# Reading a nanobody interface on hypoxic response protein 1

The surface covered here has two characters. One side is a helix lined with acidic side chains, with a valine and a glutamine among them. The other is a mostly nonpolar patch of strands and loops, rich in valine, with exposed backbone that can hydrogen-bond. The target is hypoxic response protein 1, and the binder is a nanobody, a single antibody domain that makes contact mainly through its CDR loops.

All structures and outcomes here are computed, not measured in a laboratory.

Target sequence: MSGGLARLVKDVMTREVLAVSPSTSVYRTAILMAERGVGSCVILSDEKLVGIVTERDFVRRVLAKGLPPRRTRVEKIMTSPVTVIGENATLEEAIEVMADQNVKRLVVVGDSGVTGIISVSDLIKVMGKTEADLSRLPRIFLARETER

Starting nanobody: EVQLLESGGGLVQPGGSLRLSCAASGRTSSVKEMGWFRQAPGKGREFVATIRWIGGLTYYGDSVKGRFTISRDNSKNTAYLQMNSLRAEDTAVYYCAANRRYTYGTLMNGNADYWGQGTQVTVSS

Backbone model:
Amino acid sequence: MSGGLARLVKDVMTREVLAVSPSTSVYRTAILMAERGVGSCVILSDEKLVGIVTERDFVRRVLAKGLPPRRTRVEKIMTSPVTVIGENATLEEAIEVMADQNVKRLVVVGDSGVTGIISVSDLIKVMGKTEADLSRLPRIFLARETER
Amino acid sequence: EVQLLESGGGLVQPGGSLRLSCAASGRTSSVKEMGWFRQAPGKGREFVATIRWIGGLTYYGDSVKGRFTISRDNSKNTAYLQMNSLRAEDTAVYYCAANRRYTYGTLMNGNADYWGQGTQVTVSS
């Protein structure tokens, strides 16, 4: 039991989740994300999770493409479908899904829908507090198979 | 490829129970989520239940919630559907389905990578 009792995704996740509708403009979405200080936003249609966008998506899919932010709907540039994990999963299970699906962020779901977001950064902060926690970090966090 | 083989169907009286099994074979390491759909004569395919390989997250269709339980045995690459308190409206062909992703809603909406051939469940007095 390195570092104490096993932790669940719901114990670590960011619970405040910014959500917008598919028809919301990229411009409005960016304003909301800036006001909330968040790097990502989920897209809900009739209370159903349909997508996610990040600050990186705005750079790569909007600005770099010359799309007009005020007239571009977020659904046009969102990532869909969304990779998710249950709120009662363990942190080790979250890491395994991130590695297997090659994603740095998971939308957390519970019985009634989206309950949070968990990121590699969240996991590093929690698991990096002790030497025992650091020894459990998977190679994917350290090796970074990224854009160069 | 992945092949799915259902078993456990049959005839049962109202109020009875059945347990369906779905065994995956082939490239089973690619299977991330498994579940069941059903199709009664003259009706569309209806979502029944799904379970994820990692984390065990489950979802149930409204018509079966509380009566059916989905489970898995990862060592046997097998998912199980325990069907209790069966009713005449549960009569259908039950199809196993599987997906290679941990994405929200994909399998529930019938977007499966693999399908089984189906097993008949008949609830009749």
């Amino acid at each position: 039991m390195s570092g104490g009792l096993a932790r669940l995704v719901k114990d670590v996740m960011t619970r405040e989740v910014l959500a917008v509708s598919p028809s919301t403009s990229v411009y409005r979405t960016a304003i909301l994300m800036a006001e909330r200080g968040v790097g990502s936003c989920v897209i809900l249609s009739d209370e159903k999770l349909v997508g996610i966008v990040t600050e990186r998506d705005f750079v790569r899919r909007v600005l770099a493409k010359g799309l007009p932010p005020r007239r571009t709907r977020v659904e046009k540039i969102m990532t869909s479908p969304v990779t998710v994990i249950g709120e009662n999963a363990t942190l080790e299970e979250a890491i395994e899904v991130m590695a297997d699906q090659n994603v740095k962020r998971l939308v957390v779901v519970g019985d009634s829908g989206v309950t949070g977001i968990i990121s590699v950064s969240d996991l590093i902060k929690v698991m990096g507090k002790t030497e025992a926690d650091l020894s459990r970090l998977p190679r994917i966090f350290l090796a970074r198979e990224t854009e160069r | 490829e992945v092949q799915l083989l259902e078993s456990g169907g049959g005839l049962v009286q109202p109020g009875g129970s059945l347990r369906l099994s779905c065994a995956a074979s082939g490239r089973t390491s690619s299977v991330k989520e498994m579940g069941w759909f059903r199709q009664a004569p003259g009706k569309g395919r209806e979502f029944v239940a799904t379970i994820r390989w990692i984390g065990g997250l489950t979802y149930y269709g409204d018509s079966v919630k509380g009566r059916f339980t989905i489970s898995r045995d990862n060592s046997k690459n097998t998912a199980y559907l325990q069907m209790n308190s069966l009713r005449a409206e549960d009569t259908a062909v039950y199809y196993c389905a599987a997906n290679r992703r941990y994405t929200y809603g994909t399998l529930m909406n019938g977007n499966a990578d693999y399908w089984g051939q189906g097993t008949q469940v008949t609830v009749s007095s």

Numbering simply counts along each chain, not by an antibody scheme. On the target, Glu93, Glu96, Val97, Asp100 and Gln101 lie on the helix; Leu49, Val84, Gly86 and Val109 lie on strands; Pro81 and Val82 lie in a loop. In the starting model, the binder's CDR1 and CDR2 supply Lys32, Arg52, Ile54 and Leu57, while CDR3 supplies Tyr102, Thr103 and Tyr104. The starting nanobody is the first parent sequence.

## T103N

Q: Binder residue Thr103, in CDR3, rests against the target's Pro81 and Val82. The mutation replaces it with asparagine. Label the T103N variant as gain, loss, or neutral with respect to predicted binding.

A: Loss, and a large one in the prediction; the parent sequence stays. The model no longer places the nanobody with confidence, so no new contacts can be read. A likely reason is that asparagine's polar amide suits proline and valine less well than threonine's methyl group.

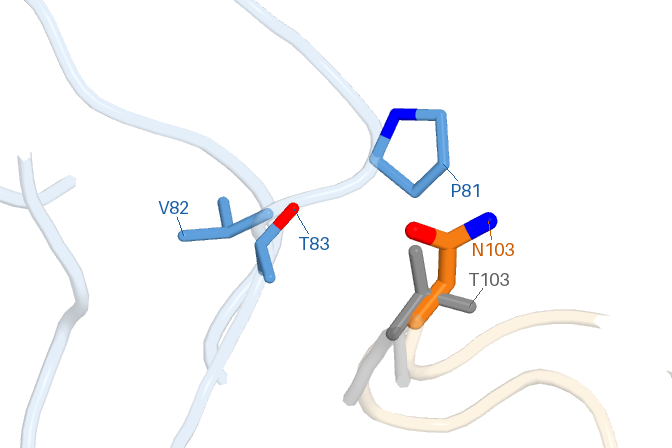
Close-up of T103N with target residues Pro81, Val82 and Thr83; the old side chain is gray, the new one orange and the target blue. Dashes in these pictures mark polar contacts in a single prediction; the discussion ignores those that don't recur across predictions.

## Y102N

Q: Tyr102 in CDR3 lies against the target's Val97 and Gln101, and its backbone hydrogen-bonds to the backbone of Val84 and to Gln101. Asparagine takes its place. How does Y102N change predicted affinity for the target?

A: It probably lowers it, by a wide margin, and the parent sequence is kept. The modelled complex loses its confident arrangement. Asparagine has no aromatic ring, so it probably cannot cover the helix surface as tyrosine does.

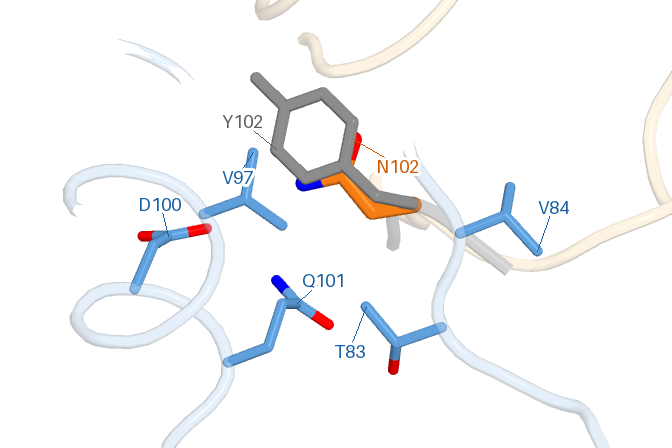
Close-up of Y102N with target residues Thr83, Val84, Val97, Asp100 and Gln101.

## R52M/G105P

Q: Two mutations arrive together. Arg52 in CDR2 hydrogen-bonds through its side chain to the backbone of the target's Val84, and it becomes methionine. Gly105 in CDR3 has no steady target contact, and it becomes proline. Is the R52M/G105P variant a poorer predicted binder of the target than the parent sequence?

A: No, it is predicted to be a better binder, and it becomes the new parent sequence. Met52 only grazes Val84, and Pro105 has no steady contact. Elsewhere, Leu57 gains Val109, while Tyr104 loses it and Tyr102 loses its hydrogen bond to Gln101. This mixed account does not explain the gain, nor can the two mutations be separated.

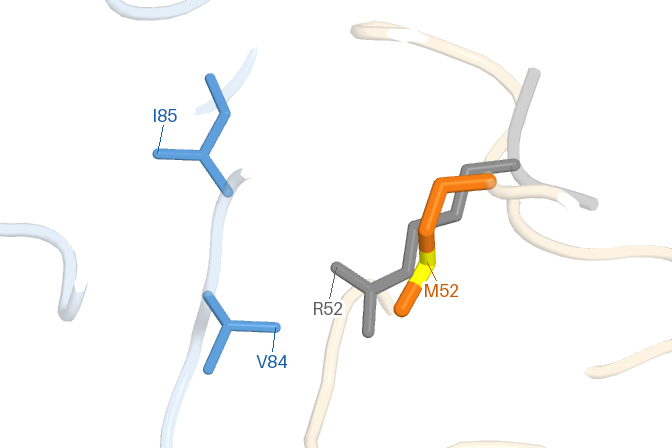
Close-up of R52M with target residues Val84 and Ile85.

## K32Y

Q: Lys32 in CDR1 forms a salt bridge with the target's Asp100. The mutation puts tyrosine there. Label the K32Y variant as gain, loss, or neutral with respect to predicted binding.

A: Loss, again predicted to be large, so the parent sequence is unchanged. No trustworthy placement remains from which to read Tyr32's contacts. Tyrosine carries no positive charge to pair with the aspartate, which is the probable cause.

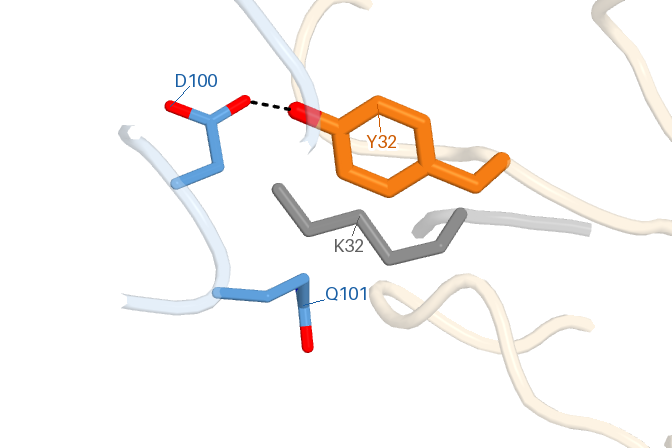
Close-up of K32Y with target residues Asp100 and Gln101.

## N99D

Q: Asn99 sits in CDR3 without a steady contact to the target. Aspartate replaces it, a change of charge with little change of size. How does N99D change predicted affinity?

A: It probably lowers it, plainly though not drastically, and the parent sequence stands. Asp99 makes no steady contact either, so the contacts offer no explanation. One possibility is that the added negative charge is unwelcome near such an acidic target helix.

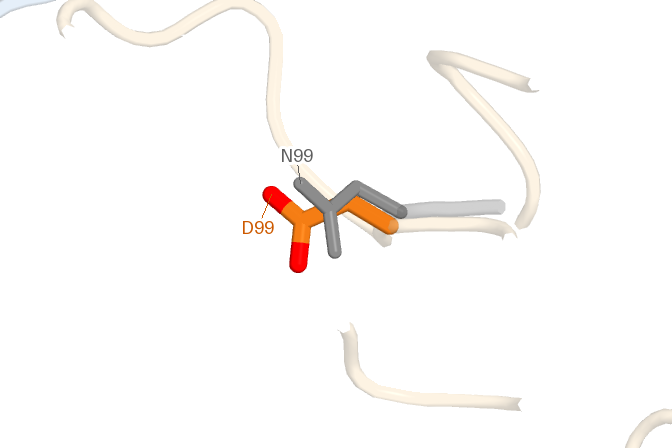
Close-up of N99D, where no target residue is close enough to be drawn.

## V31I/A112P

Q: Val31 in CDR1 becomes isoleucine and Ala112 in CDR3 becomes proline. Neither original residue holds a steady contact with the target. Is the V31I/A112P variant a poorer predicted binder than the parent sequence?

A: Yes, a poorer binder by a plain margin in the prediction, and it is not carried forward. The new residues also lack steady target contacts. The contacts therefore don't explain the drop, and the pairing hides which mutation matters.

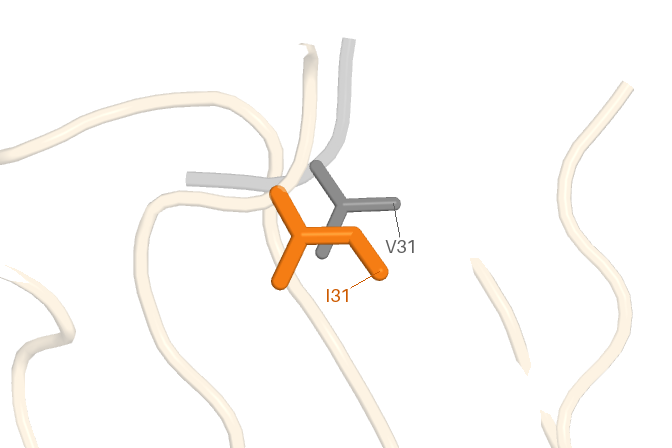
Close-up of V31I, where no target residue is close enough to be drawn.

## L57I

Q: Leu57 in CDR2 packs against the target's Gly86 and Val109. Isoleucine has the same number of atoms and is just as nonpolar, but branches closer to the backbone. Label the L57I variant as gain, loss, or neutral with respect to predicted binding.

A: Loss, and a large one by the model's reckoning; the parent sequence remains. Confidence in the docked arrangement disappears. Since size and polarity barely change, side-chain shape is the likeliest culprit, though the contacts alone don't show why the drop is so large.

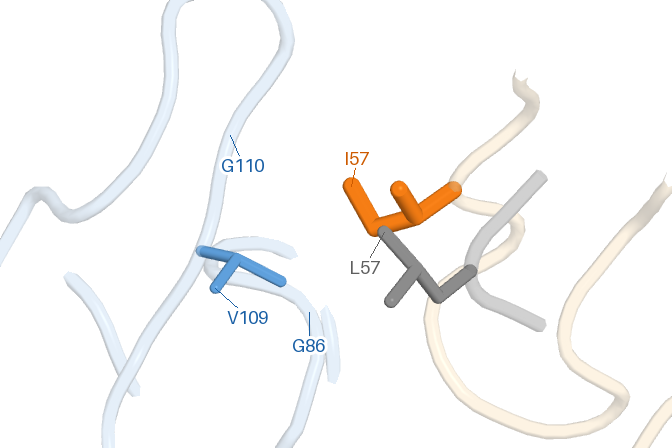
Close-up of L57I with target residues Gly86, Val109 and Gly110.

## T103S/Y104D

Q: Thr103 still lies on the target's Pro81 and Val82. Next to it, Tyr104 packs on Leu49 and Val84 and pairs backbone to backbone with Val82. Here they become serine and aspartate. How does T103S/Y104D change predicted affinity?

A: It probably lowers it a great deal, leaving the parent sequence in place. The model gives no reliable new contacts. A charged aspartate is a poor match for leucine and valine, which may weigh heavily, but the serine's share is unknown.

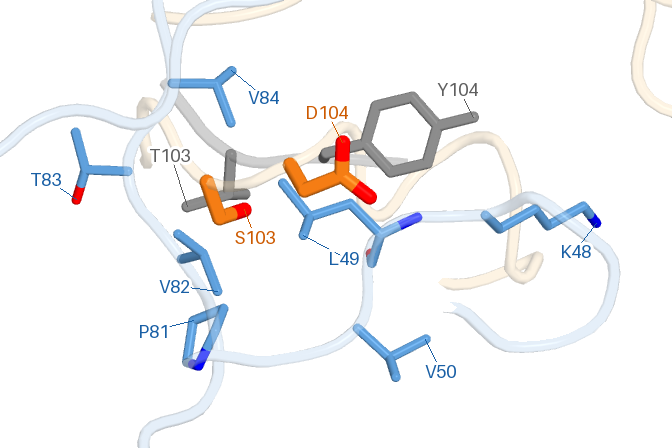
Close-up of T103S/Y104D with target residues Lys48, Leu49, Val50, Pro81, Val82, Thr83 and Val84.

## G55N/Y104N

Q: Gly55 in CDR2 lightly touches the target's Ala89 and Glu93, while Tyr104 keeps its packing on Leu49 and Val84 and its backbone pairing with Val82. Both binder residues become asparagine. Is the G55N/Y104N variant a poorer predicted binder than the parent sequence?

A: Yes, far poorer according to the prediction, and it is set aside. Neither asparagine can be assigned dependable contacts. Losing the aromatic ring at 104 may well contribute, but the pair does not reveal how much comes from position 55.

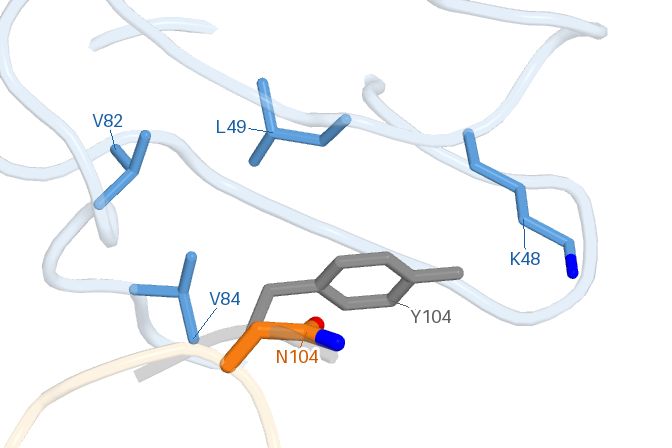
Close-up of Y104N, laid onto the earlier design's pose, with target residues Lys48, Leu49, Val82 and Val84.

## Y59W/Y102D

Q: Tyr59 in CDR2 lightly touches the target's Val109 and Gly110, and Tyr102 packs on Val97 and Gln101 while its backbone pairs with that of Val84. They become tryptophan and aspartate. Label the Y59W/Y102D variant as gain, loss, or neutral with respect to predicted binding.

A: Loss, of large predicted size, so the parent sequence continues. The computed interface cannot be trusted for new contacts. Aspartate brings a negative charge towards an acidic helix and removes an aromatic ring, a plausible cause, but tryptophan's effect is not isolated.

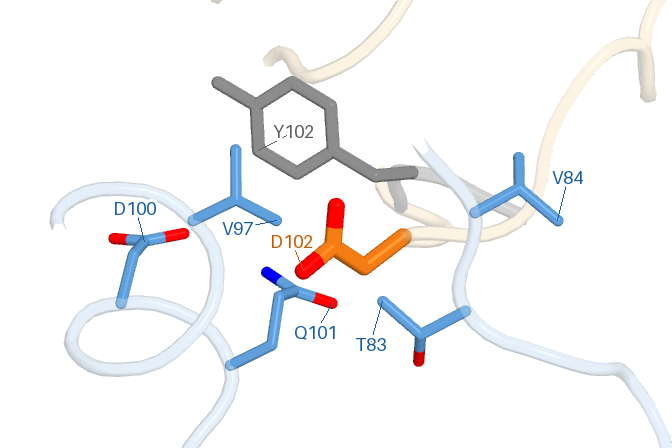
Close-up of Y102D, laid onto the earlier design's pose, with target residues Thr83, Val84, Val97, Asp100 and Gln101.

## W53L

Q: Trp53 in CDR2 makes no steady contact with the target. Leucine, smaller but still nonpolar, replaces it. How does W53L change predicted affinity?

A: It probably raises it, by a plain margin, and this variant becomes the parent sequence. Leu53 has no steady target contact either. The contacts leave the improvement unexplained.

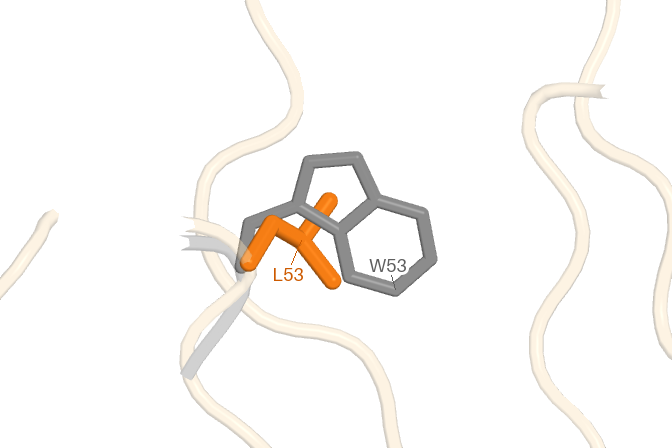
Close-up of W53L, where no target residue is close enough to be drawn.

## T103L/Y104W

Q: Thr103 becomes leucine, a larger nonpolar residue facing the target's Pro81 and Val82. Tyr104 becomes tryptophan, a larger aromatic one facing Leu49 and Val84; the tyrosine also pairs through its backbone with Val82. Is the T103L/Y104W variant a poorer predicted binder than the parent sequence?

A: Yes, much poorer in the prediction, and the parent sequence holds. The nanobody's placement becomes uncertain. Two bulkier side chains may simply not fit here, though either one alone might be responsible.

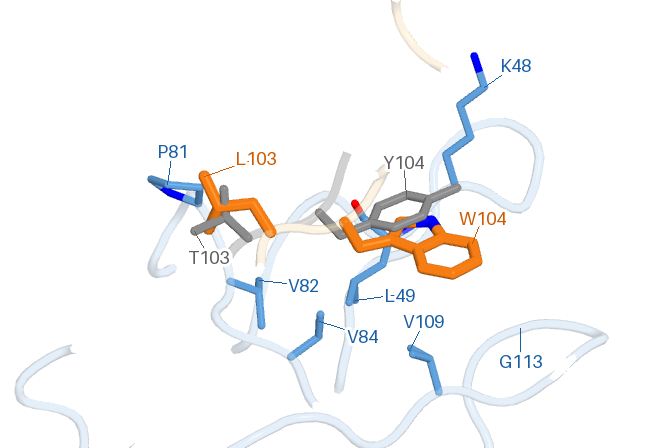
Close-up of T103L/Y104W with target residues Lys48, Leu49, Pro81, Val82, Val84, Val109 and Gly113.

## Y59F

Q: In the current parent sequence, Tyr59 makes only slight contact with the target's Val109. Phenylalanine keeps the ring and drops the hydroxyl. Label the Y59F variant as gain, loss, or neutral with respect to predicted binding.

A: Gain, a plain one in the prediction, and the variant becomes the parent sequence. Phe59 now packs on Val109. A fully nonpolar ring probably suits valine better.

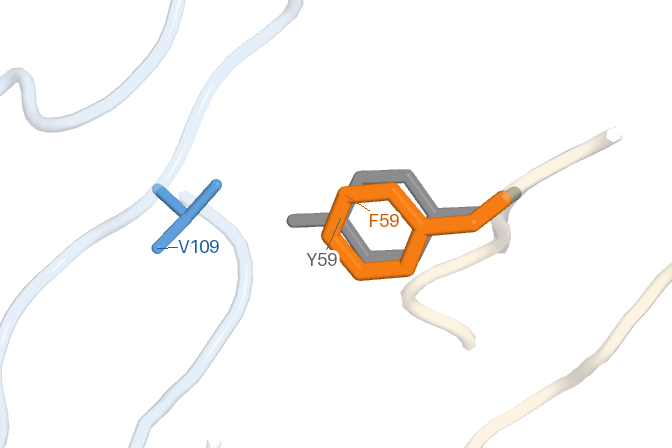
Close-up of Y59F with target residue Val109.

## Y104S

Q: Tyr104, still packed on the target's Leu49 and Val84 and paired through its backbone with Val82, becomes serine with no accompanying mutation. How does Y104S change predicted affinity?

A: It probably lowers it severely, and the parent sequence is retained. No firm set of contacts survives in the model. Serine is small and polar, so it likely cannot fill the space that tyrosine occupies against these nonpolar residues.

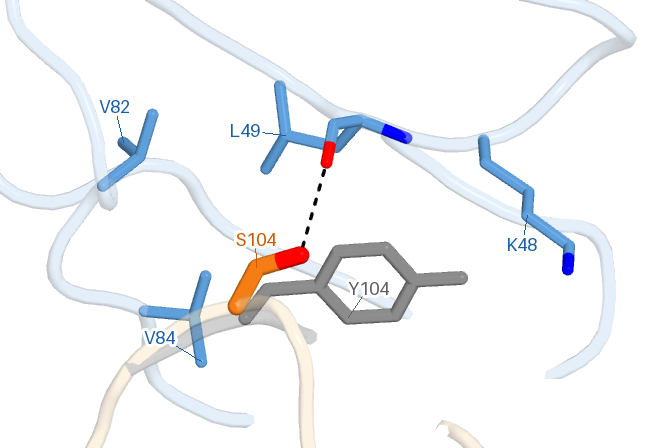
Close-up of Y104S with target residues Lys48, Leu49, Val82 and Val84.

## I54R/P105G

Q: Ile54 in CDR2 packs on the target's Glu93, Glu96 and Val97, and it becomes arginine. Pro105 in CDR3 slightly touches Pro81, and it returns to glycine. Is the I54R/P105G variant a poorer predicted binder than the parent sequence?

A: No, it is a better binder in the prediction, by a plain margin, and becomes the parent sequence. Arg54 forms a salt bridge with Glu96 and still packs on Val97, while Gly105 has no steady contact. Met52 now packs on Val84, and Tyr102 regains its backbone hydrogen bond to Gln101. Arginine's positive charge suits the acidic helix, but the two mutations are not separated.

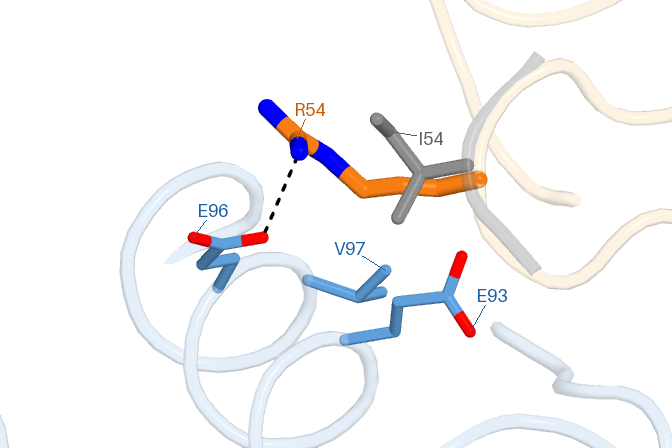
Close-up of I54R with target residues Glu93, Glu96 and Val97.

## F59G

Q: Phe59 packs on the target's Val109. Glycine removes the whole side chain. Label the F59G variant as gain, loss, or neutral with respect to predicted binding.

A: Loss, predicted to be large, so the parent sequence is not replaced. Gly59 has no steady contact with the target. The missing nonpolar ring is the likely reason.

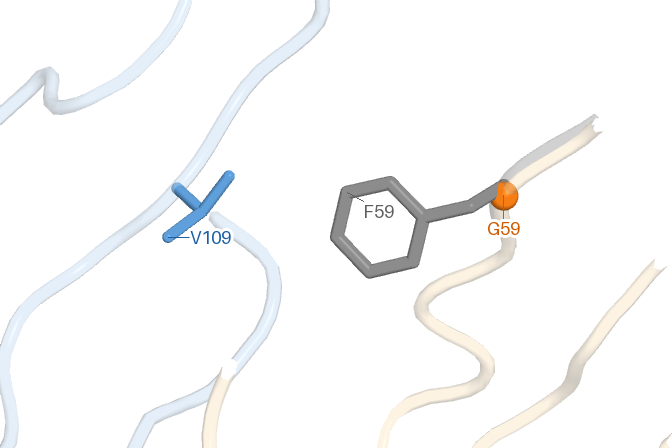
Close-up of F59G with target residue Val109.

## The best design

The overall best is the I54R/P105G variant. It differs from the starting nanobody by R52M, W53L, I54R and Y59F, with position 105 back to glycine, and is predicted to bind far better than the start.

Final nanobody: EVQLLESGGGLVQPGGSLRLSCAASGRTSSVKEMGWFRQAPGKGREFVATIMLRGGLTFYGDSVKGRFTISRDNSKNTAYLQMNSLRAEDTAVYYCAANRRYTYGTLMNGNADYWGQGTQVTVSS

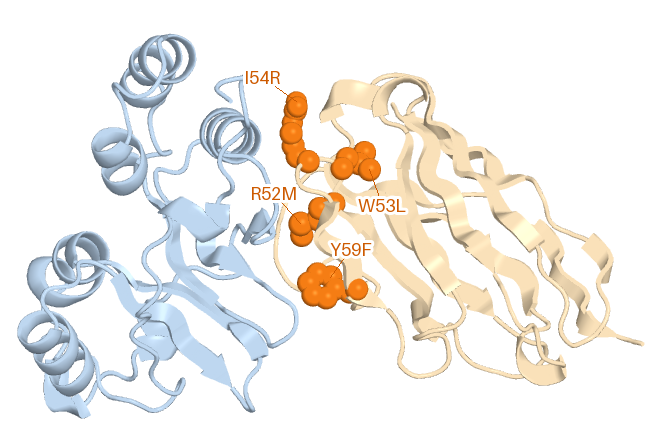
The whole final complex, with the target pale blue, the binder pale orange and the side chains that differ from the start shown as orange spheres.

## What this target wants from a binder

The predictions favor positive charge facing the acidic helix. Lys32 pairs with Asp100, and replacing it with tyrosine costs dearly. Arg54 pairs with Glu96, though its benefit was seen only alongside P105G. Added negative charge looks risky: N99D is worse even without a contact.

In CDR3, the predictions favor tyrosine at 102 and 104, where the single changes to asparagine and serine, respectively, are heavily penalized. Thr103 also appears well matched to Pro81 and Val82. Asparagine fails there alone, while serine and leucine were seen only beside changes at 104, so their own effects remain open.

Around Val109, nonpolar side chains of the right shape are favored: leucine rather than isoleucine at 57, and phenylalanine rather than tyrosine or glycine at 59. Methionine at 52 ends up packed on Val84, but it entered together with G105P, so its own contribution is uncertain. Leucine at 53 helps for reasons the contacts do not reveal, a reminder that residues outside the interface can matter too.